Target, a cupin type-1 domain-containing protein from Orbiliaceae (possibly one domain of it): MSLALITLAPCGILPAHIHPRAANYVLSTKGSTRTYFYEENGAKMIENILTPNTMTIFPQAVLHTMFNEGCTEATLVSALSSEDPGTLTFANSLFELPIDLVSTTFGGDISSFRSRVPNLASNAIAGTRDCLARCRK

Starting design, a 74-residue minibinder: GKSPDELMKEIVDKALKKSGIIFKMPDDPESQRRFWRLVAKYVEKSKESGEDPDVLMRKLLLEHLKNGLLRIIQ

Predicted complex (target, then binder):
Amino acid sequence: MSLALITLAPCGILPAHIHPRAANYVLSTKGSTRTYFYEENGAKMIENILTPNTMTIFPQAVLHTMFNEGCTEATLVSALSSEDPGTLTFANSLFELPIDLVSTTFGGDISSFRSRVPNLASNAIAGTRDCLARCRK
Amino acid sequence: GKSPDELMKEIVDKALKKSGIIFKMPDDPESQRRFWRLVAKYVEKSKESGEDPDVLMRKLLLEHLKNGLLRIIQ
């Protein structure tokens, strides 16, 4: 087992990813964090809001993401069911495939889009345009 | 019926598969200290015992539920 502290800035997003070798127990300790996950083709996407002292579980290897839609910092503690859970970040991994395969999958040339995908491997990113605008007020 | 222990194991199994269950830790400081003390116990146990950490996580969740240190709210 391993523990991680997750900190999301206002409007911060932890991009869609999986942990190949672990389930992920996530407890909110401050703020409010919206969570999303789904496991496989045909499964419903599960959406939850974690408020302080509430917890959910992301099953092993499910695609999940988190969003702090608030204007203050959110914090969470993650307990992972492995000392070596691994992390596969969806956007980065997708765009490492041969670009002609990816472009075909999307129905058009997206090669120029690849260079704009940042390195997401370990970090939260800035939030949606609307969230950032709302929180500047 | 099912025994309380069997029912609790089913809840854990469901939470670890496709359910999206939300749990609540109690708000009082003593229960929160007990919650975190139990987490620390299982982290240390995972370093010492050689037991599968996934099994230890399931046992931790069961122990939290049985001791009233977590409850289901959704």

The site lay mainly on the target's β-strands. There the target presented a largely hydrophobic surface, including L3, Y25, L27, M55, I57 and V77, along with polar N48, N53 and S81. The binder's first strand paired with the target backbone at N53 and M55, while its second and third helices covered the adjoining surface.

All structures and binding outcomes described here were computed, and none was measured in an assay. Each step made one or more swaps in the template, meaning the best binder up to that point.

## Step 1: I22L/D54E/L70H

The predicted verdict on I22L/D54E/L70H was a loss. In the template, binder I22 rested against target N48, binder D54 hydrogen-bonded to target S81, and binder L70 lay against target M55. The variant could not be placed reliably, and no single swap could be blamed. The starting design remained the template.

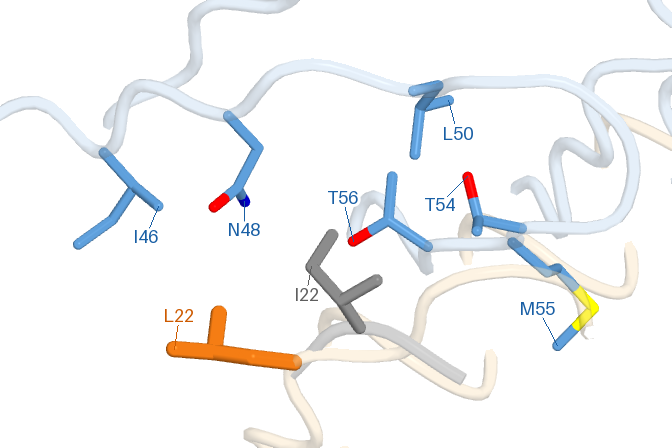
I22L overlaid on the template's pose near target N48, L50 and T56, with the old side chain gray, the new one orange and target residues blue. Dashes in these pictures mark polar contacts in a single prediction; a bond that most other predictions lack is treated as absent in the text.

## Step 2: P53H

In mutant P53H, predicted target binding was preserved. Like the proline in helix 3, histidine sat against target S81 and S82, and it added a hydrogen bond to the S81 backbone. That bond brought no evident benefit, perhaps because it merely replaced one to water. The swap was not kept.

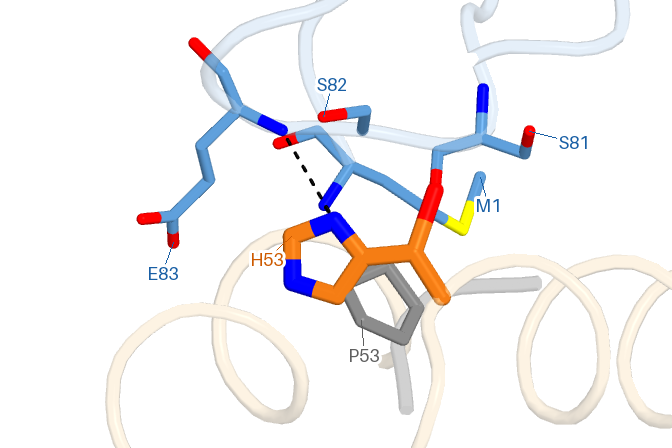
P53H with target M1, S81, S82 and E83.

## Step 3: L70Y

After L70Y, the binder was predicted to hold the target more loosely than the template did. The loop leucine had made a nonpolar contact with target M55, whereas the tyrosine variant had no dependable placement. A compact aliphatic group may suit that methionine better than a polar-tipped ring. Leucine stayed.

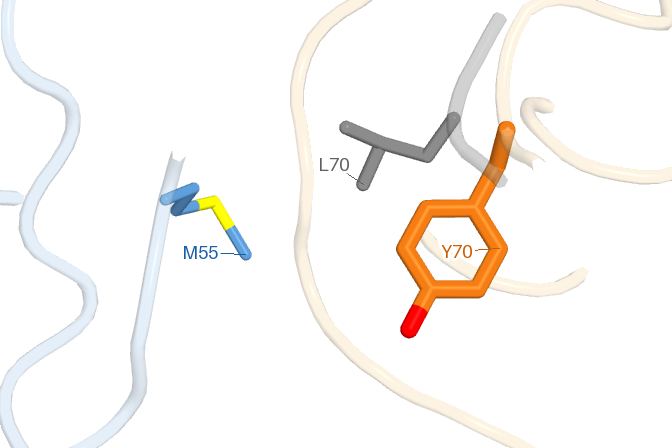
L70Y overlaid on the template's pose beside target M55.

## Step 4: M57I

Variant M57I had lower predicted affinity than the template and was dropped. From helix 3, binder M57 had reached target M1, Y25, A79, L80 and S81; with isoleucine, the binding mode was uncertain. A shorter, β-branched side chain probably could not follow this surface as flexible methionine did.

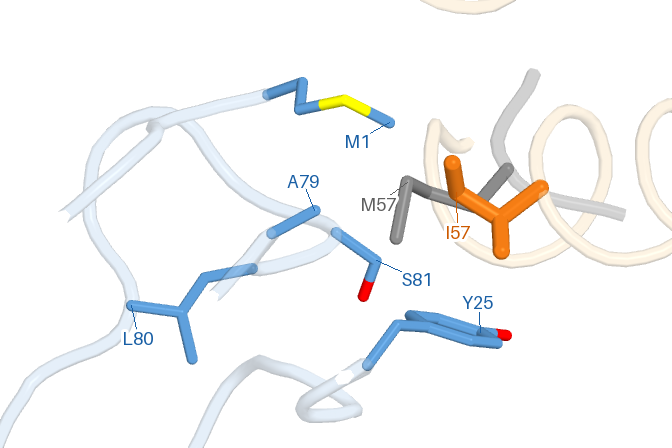
M57I among target M1, Y25, A79, L80 and S81.

## Step 5: D54N/M57L/L60Y

Under D54N/M57L/L60Y, computed affinity held steady. These helix 3 swaps altered the aspartate bonded to target S81, the methionine spanning target Y25 and its neighbours, and the leucine against target M1. No trustworthy arrangement emerged, so the apparent tolerance was doubtful and unexplained. The template was unchanged.

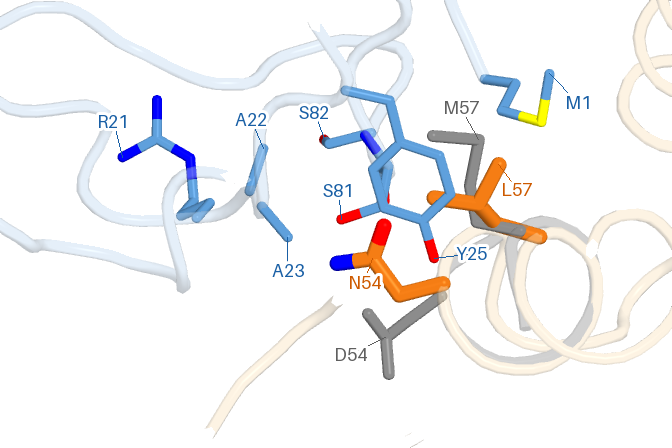
M57L and D54N overlaid on the template's pose near target M1, A23, Y25 and S81.

## Step 6: F23W

For F23W, the modelled verdict was a loss. Binder F23 had paired its backbone with target M55 and set its ring against target M55 and I57. The tryptophan variant was not positioned with confidence, and its larger ring may have crowded the paired strands. Phenylalanine was retained.

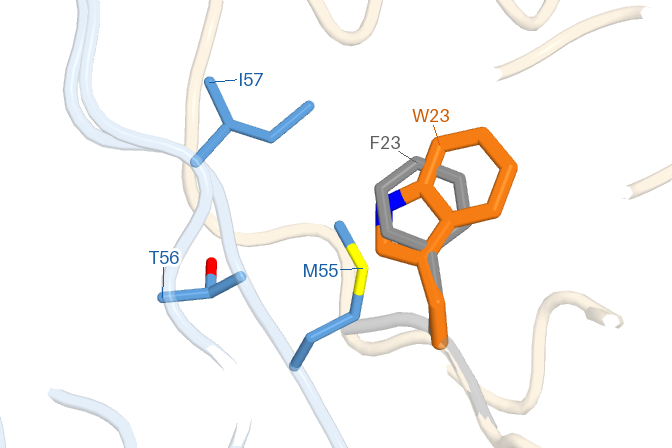
F23W beside target M55, T56 and I57.

## Step 7: K24N

Mutant K24N showed diminished predicted binding and was set aside. The strand lysine had lain along target N53, but the variant's contacts could not be established. Asparagine is shorter and generally less suited to β-strands, either of which might have mattered.

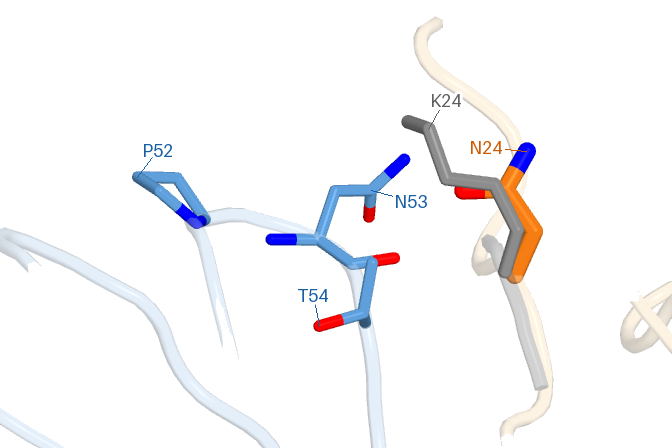
K24N next to target P52, N53 and T54.

## Step 8: I21L

After I21L, the binder was expected to grip the target more tightly than the template did. Both residues made the same backbone hydrogen bond to target T56, and elsewhere binder M57 gained contact with target A23. The contacts did not clearly explain the gain, although removing a β-branch might have eased the loop leading into strand 1. This variant became the template.

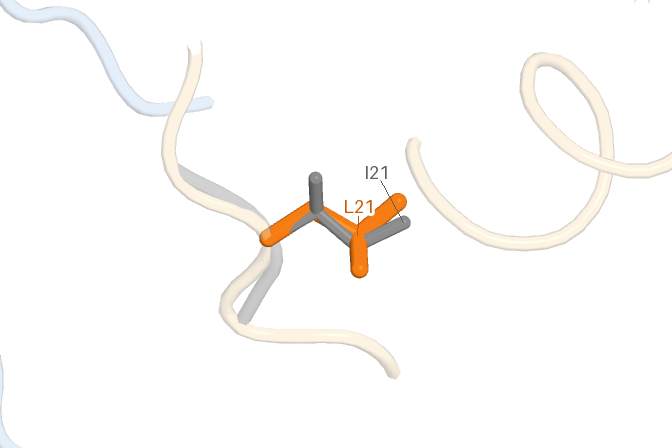
I21L, with no target residue close enough to be drawn.

## Step 9: I22M

Predicted affinity was lower for variant I22M than for the template. Methionine kept the isoleucine's contact with target N48 and extended to target L50. The added reach did not pay off in this background, for reasons the contacts left unclear, and the swap was not adopted.

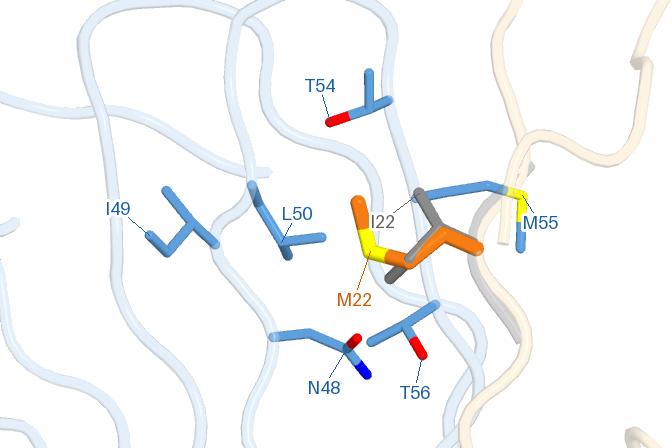
I22M near target N48, L50 and T54.

## Step 10: L61D

Under L61D, computed affinity fell sharply. Binder L61 in helix 3 had nestled against target Y25 and I57, and the aspartate variant lacked a credible docking arrangement. A short, charged side chain would probably lose that hydrophobic contact and be costly to bury. Leucine remained.

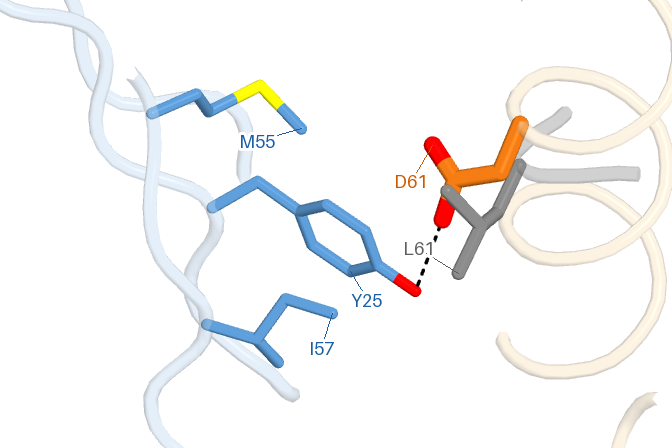
L61D facing target Y25, M55 and I57.

## Step 11: G20H/V39F/K47H

The predicted verdict on G20H/V39F/K47H was a large loss. Binder G20 had made a backbone hydrogen bond to target N48, binder V39 had contacted target L3, and binder K47 had only grazed target E83. The variant's placement was unresolved. Added bulk at the glycine or valine could have caused crowding, but neither was tested alone. All were discarded.

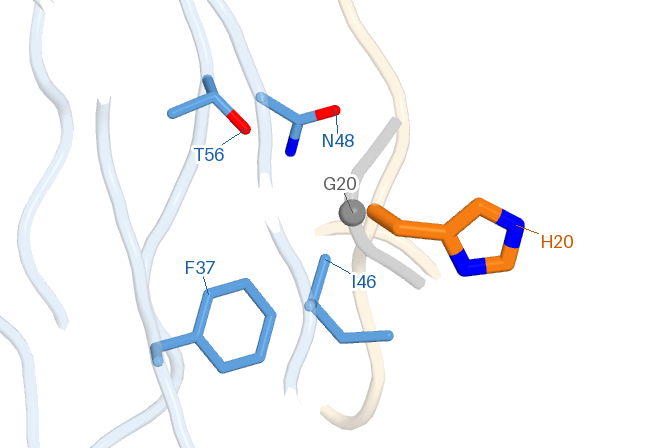
G20H near target F37, I46, N48 and T56.

## Step 12: D27E

In mutant D27E, modelled binding was diminished. The loop aspartate had hydrogen-bonded to target N53, which glutamate only brushed, suggesting that the extra methylene misplaced the carboxylate. Binder I22 gained contact with target T54, and binder P53 with target A22 and Q60. However, binder K18, G20 and V43 lost their links to target E39, N48 and L3, respectively. Aspartate was kept.

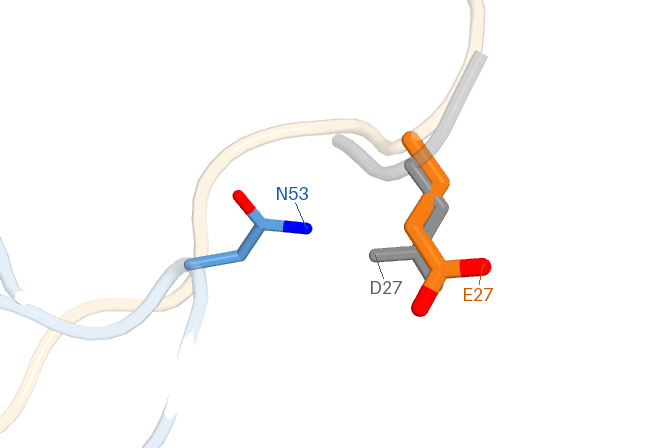
D27E beside target N53.

## Step 13: M57I

After M57I, now in the I21L background, the binder was predicted to hold the target far more loosely than the template did. The methionine had touched target M1, A23, Y25 and S81, and isoleucine again left the binding mode undetermined. The repeat supported a poor fit for β-branching here, and methionine stayed.

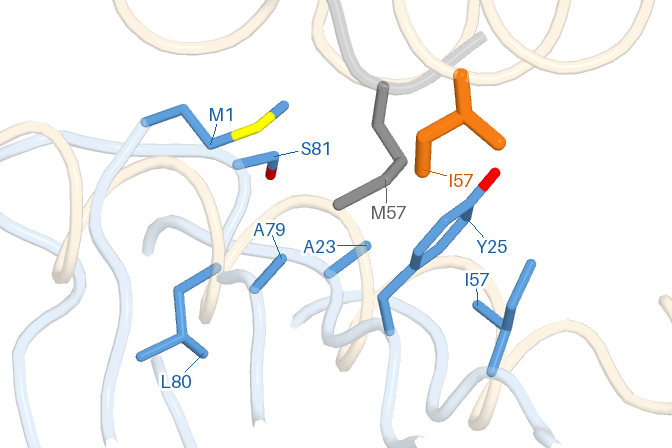
M57I overlaid on the template's pose among target M1, A23, Y25 and S81.

## Step 14: M25R

Variant M25R had higher predicted affinity than the template. Arginine preserved the methionine's contacts with target L27 and N53, including the backbone pairing with N53, and added a further hydrogen bond to that asparagine. Binder K24 also settled against target N53. Arginine's aliphatic stem probably stood in for methionine while its polar tip engaged the strand edge. The template now carried I21L/M25R.

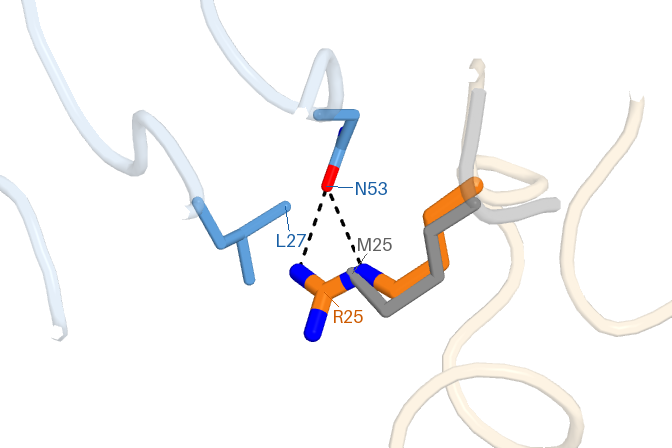
M25R with target L27 and N53.

## Step 15: K59E

Under K59E, expected affinity dropped steeply. Neither lysine nor glutamate at this helix 3 position made a persistent contact with the target, so the contacts offered no explanation. Charge reversal might have disturbed the binder's own fold or its longer-range electrostatics. The swap was rejected.

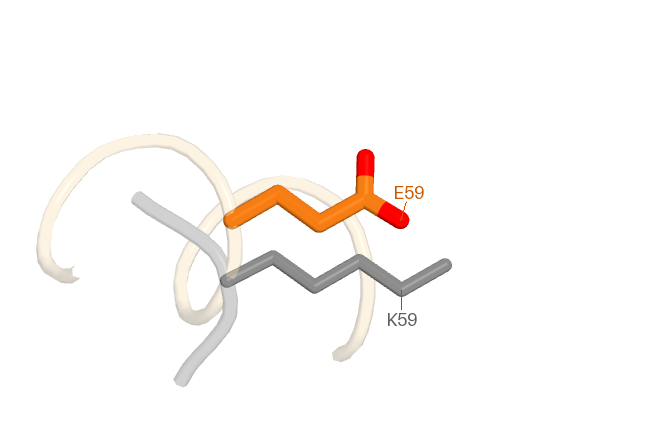
K59E, with no target residue near enough to be shown.

## Step 16: V43F/M57L/L60Y

For V43F/M57L/L60Y, the computed verdict was a large loss. Binder F43 added target L3 to the valine's contact with target M1, and binder L57 kept the methionine's contacts with target M1, Y25 and S81. Binder Y60 lost the leucine's hold on target M1 and Y25. The binder also shifted, parting its L16 from target I57 and its H64 from target Y25.

Because M57L/L60Y had appeared in the neutral but doubtful step 5, V43F was a plausible contributor, though the differing backgrounds prevented attribution. The template stood.

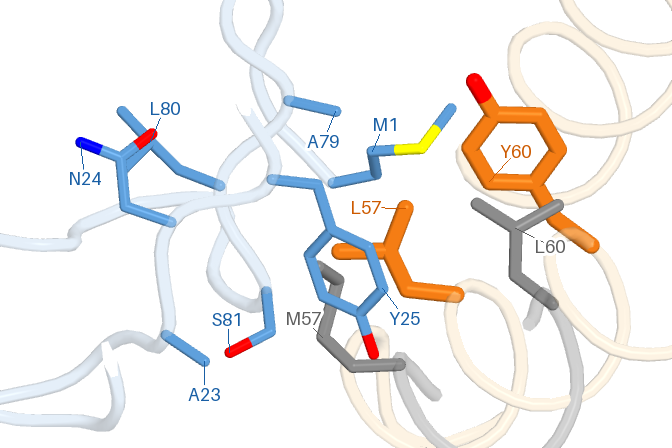
M57L and L60Y near target M1, A23, Y25 and S81.

## Step 17: L16M/Q32K/L70E

Mutant L16M/Q32K/L70E showed greatly diminished predicted binding and was not retained. Binder L16 had contacted target I57, binder Q32 had lightly touched target N53, and binder L70 had rested on target M55. No reliable complex was obtained. A charge beside that methionine may have been unfavorable, in keeping with earlier replacements of binder L70, but its effect was not isolated.

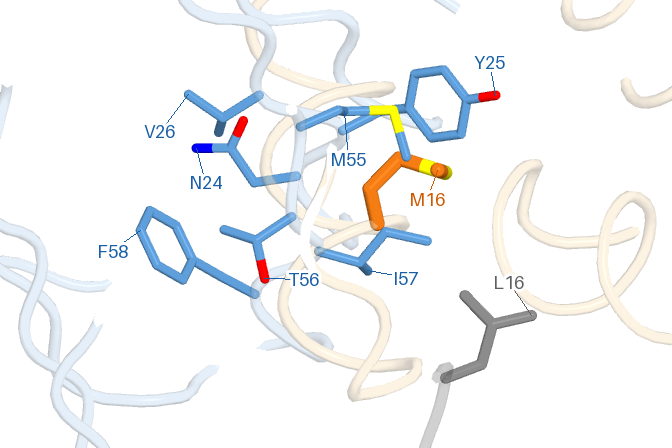
L16M overlaid on the template's pose near target Y25, M55 and I57.

## Step 18: I22M/D54E/H64L

After I22M/D54E/H64L, the binder was predicted to hold the target far more tightly than the template did. Binder M22 again added target L50 to its contact with target N48. Binder D54 no longer engaged the target consistently in this template, whereas the longer E54 lay against target S81 and hydrogen-bonded to it. Binder L64 gave up the histidine's hydrogen bond and packing with target Y25.

Elsewhere, binder S19 gained a hydrogen bond to target E39 and contact with target I46, and binder Q32 bonded to target N53. Binder L16 left target I57, while binder K18 lost its contact with target E39 and its salt bridge to target E40.

I22M alone had been unfavorable, and D54E had been part of a losing set, so the credit could go only to the combination. All three swaps were carried forward.

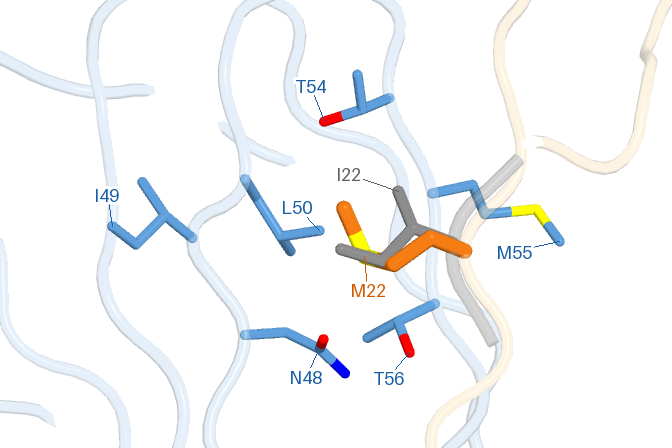
I22M beside target N48, L50 and T54.

## Resulting design

The best design overall carried I21L/I22M/M25R/D54E/H64L: GKSPDELMKEIVDKALKKSGLMFKRPDDPESQRRFWRLVAKYVEKSKESGEDPEVLMRKLLLELLKNGLLRIIQ

Its predicted binding was far better than that of the starting design, and its interface was modelled with confidence.

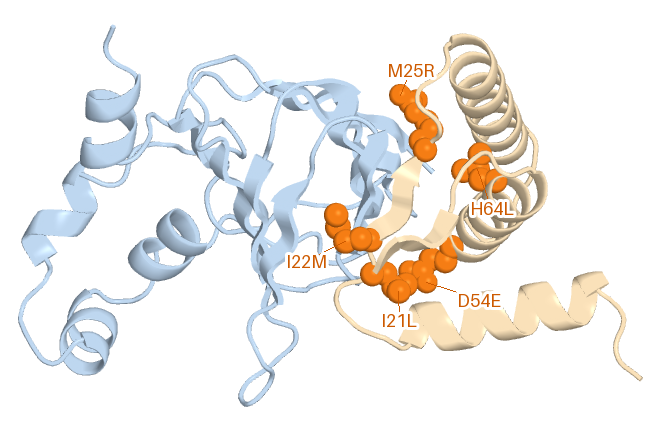
The whole final complex, with the target pale blue, the binder pale orange and side chains that differ from the start as orange spheres.

## Preferences of the target

The predictions favored a binder strand paired with target N53 and M55, preceded by leucine at binder position 21. Along that strand they favored phenylalanine at 23 against target M55 and I57, lysine at 24, and arginine at 25. The short aspartate at binder position 27 helped surround target N53 with hydrogen-bonding partners.

On the hydrophobic surface, the predictions favored flexible methionine at binder position 57, leucine at 61 against target Y25, and leucine at 70 against target M55. Binder F35 and W36 covered target L27, and binder V39 and V43 covered target L3, though none was varied alone. Binder M22, E54 and L64 were favored only as a set.

The predictions argued against β-branching at binder position 57, a negative charge at 59 or 61, larger rings at 23 or 70, asparagine at 24 and a longer acid at 27. Added contacts alone did not ensure better predicted binding, and side chains that fitted the surface closely were generally favored over bulkier ones.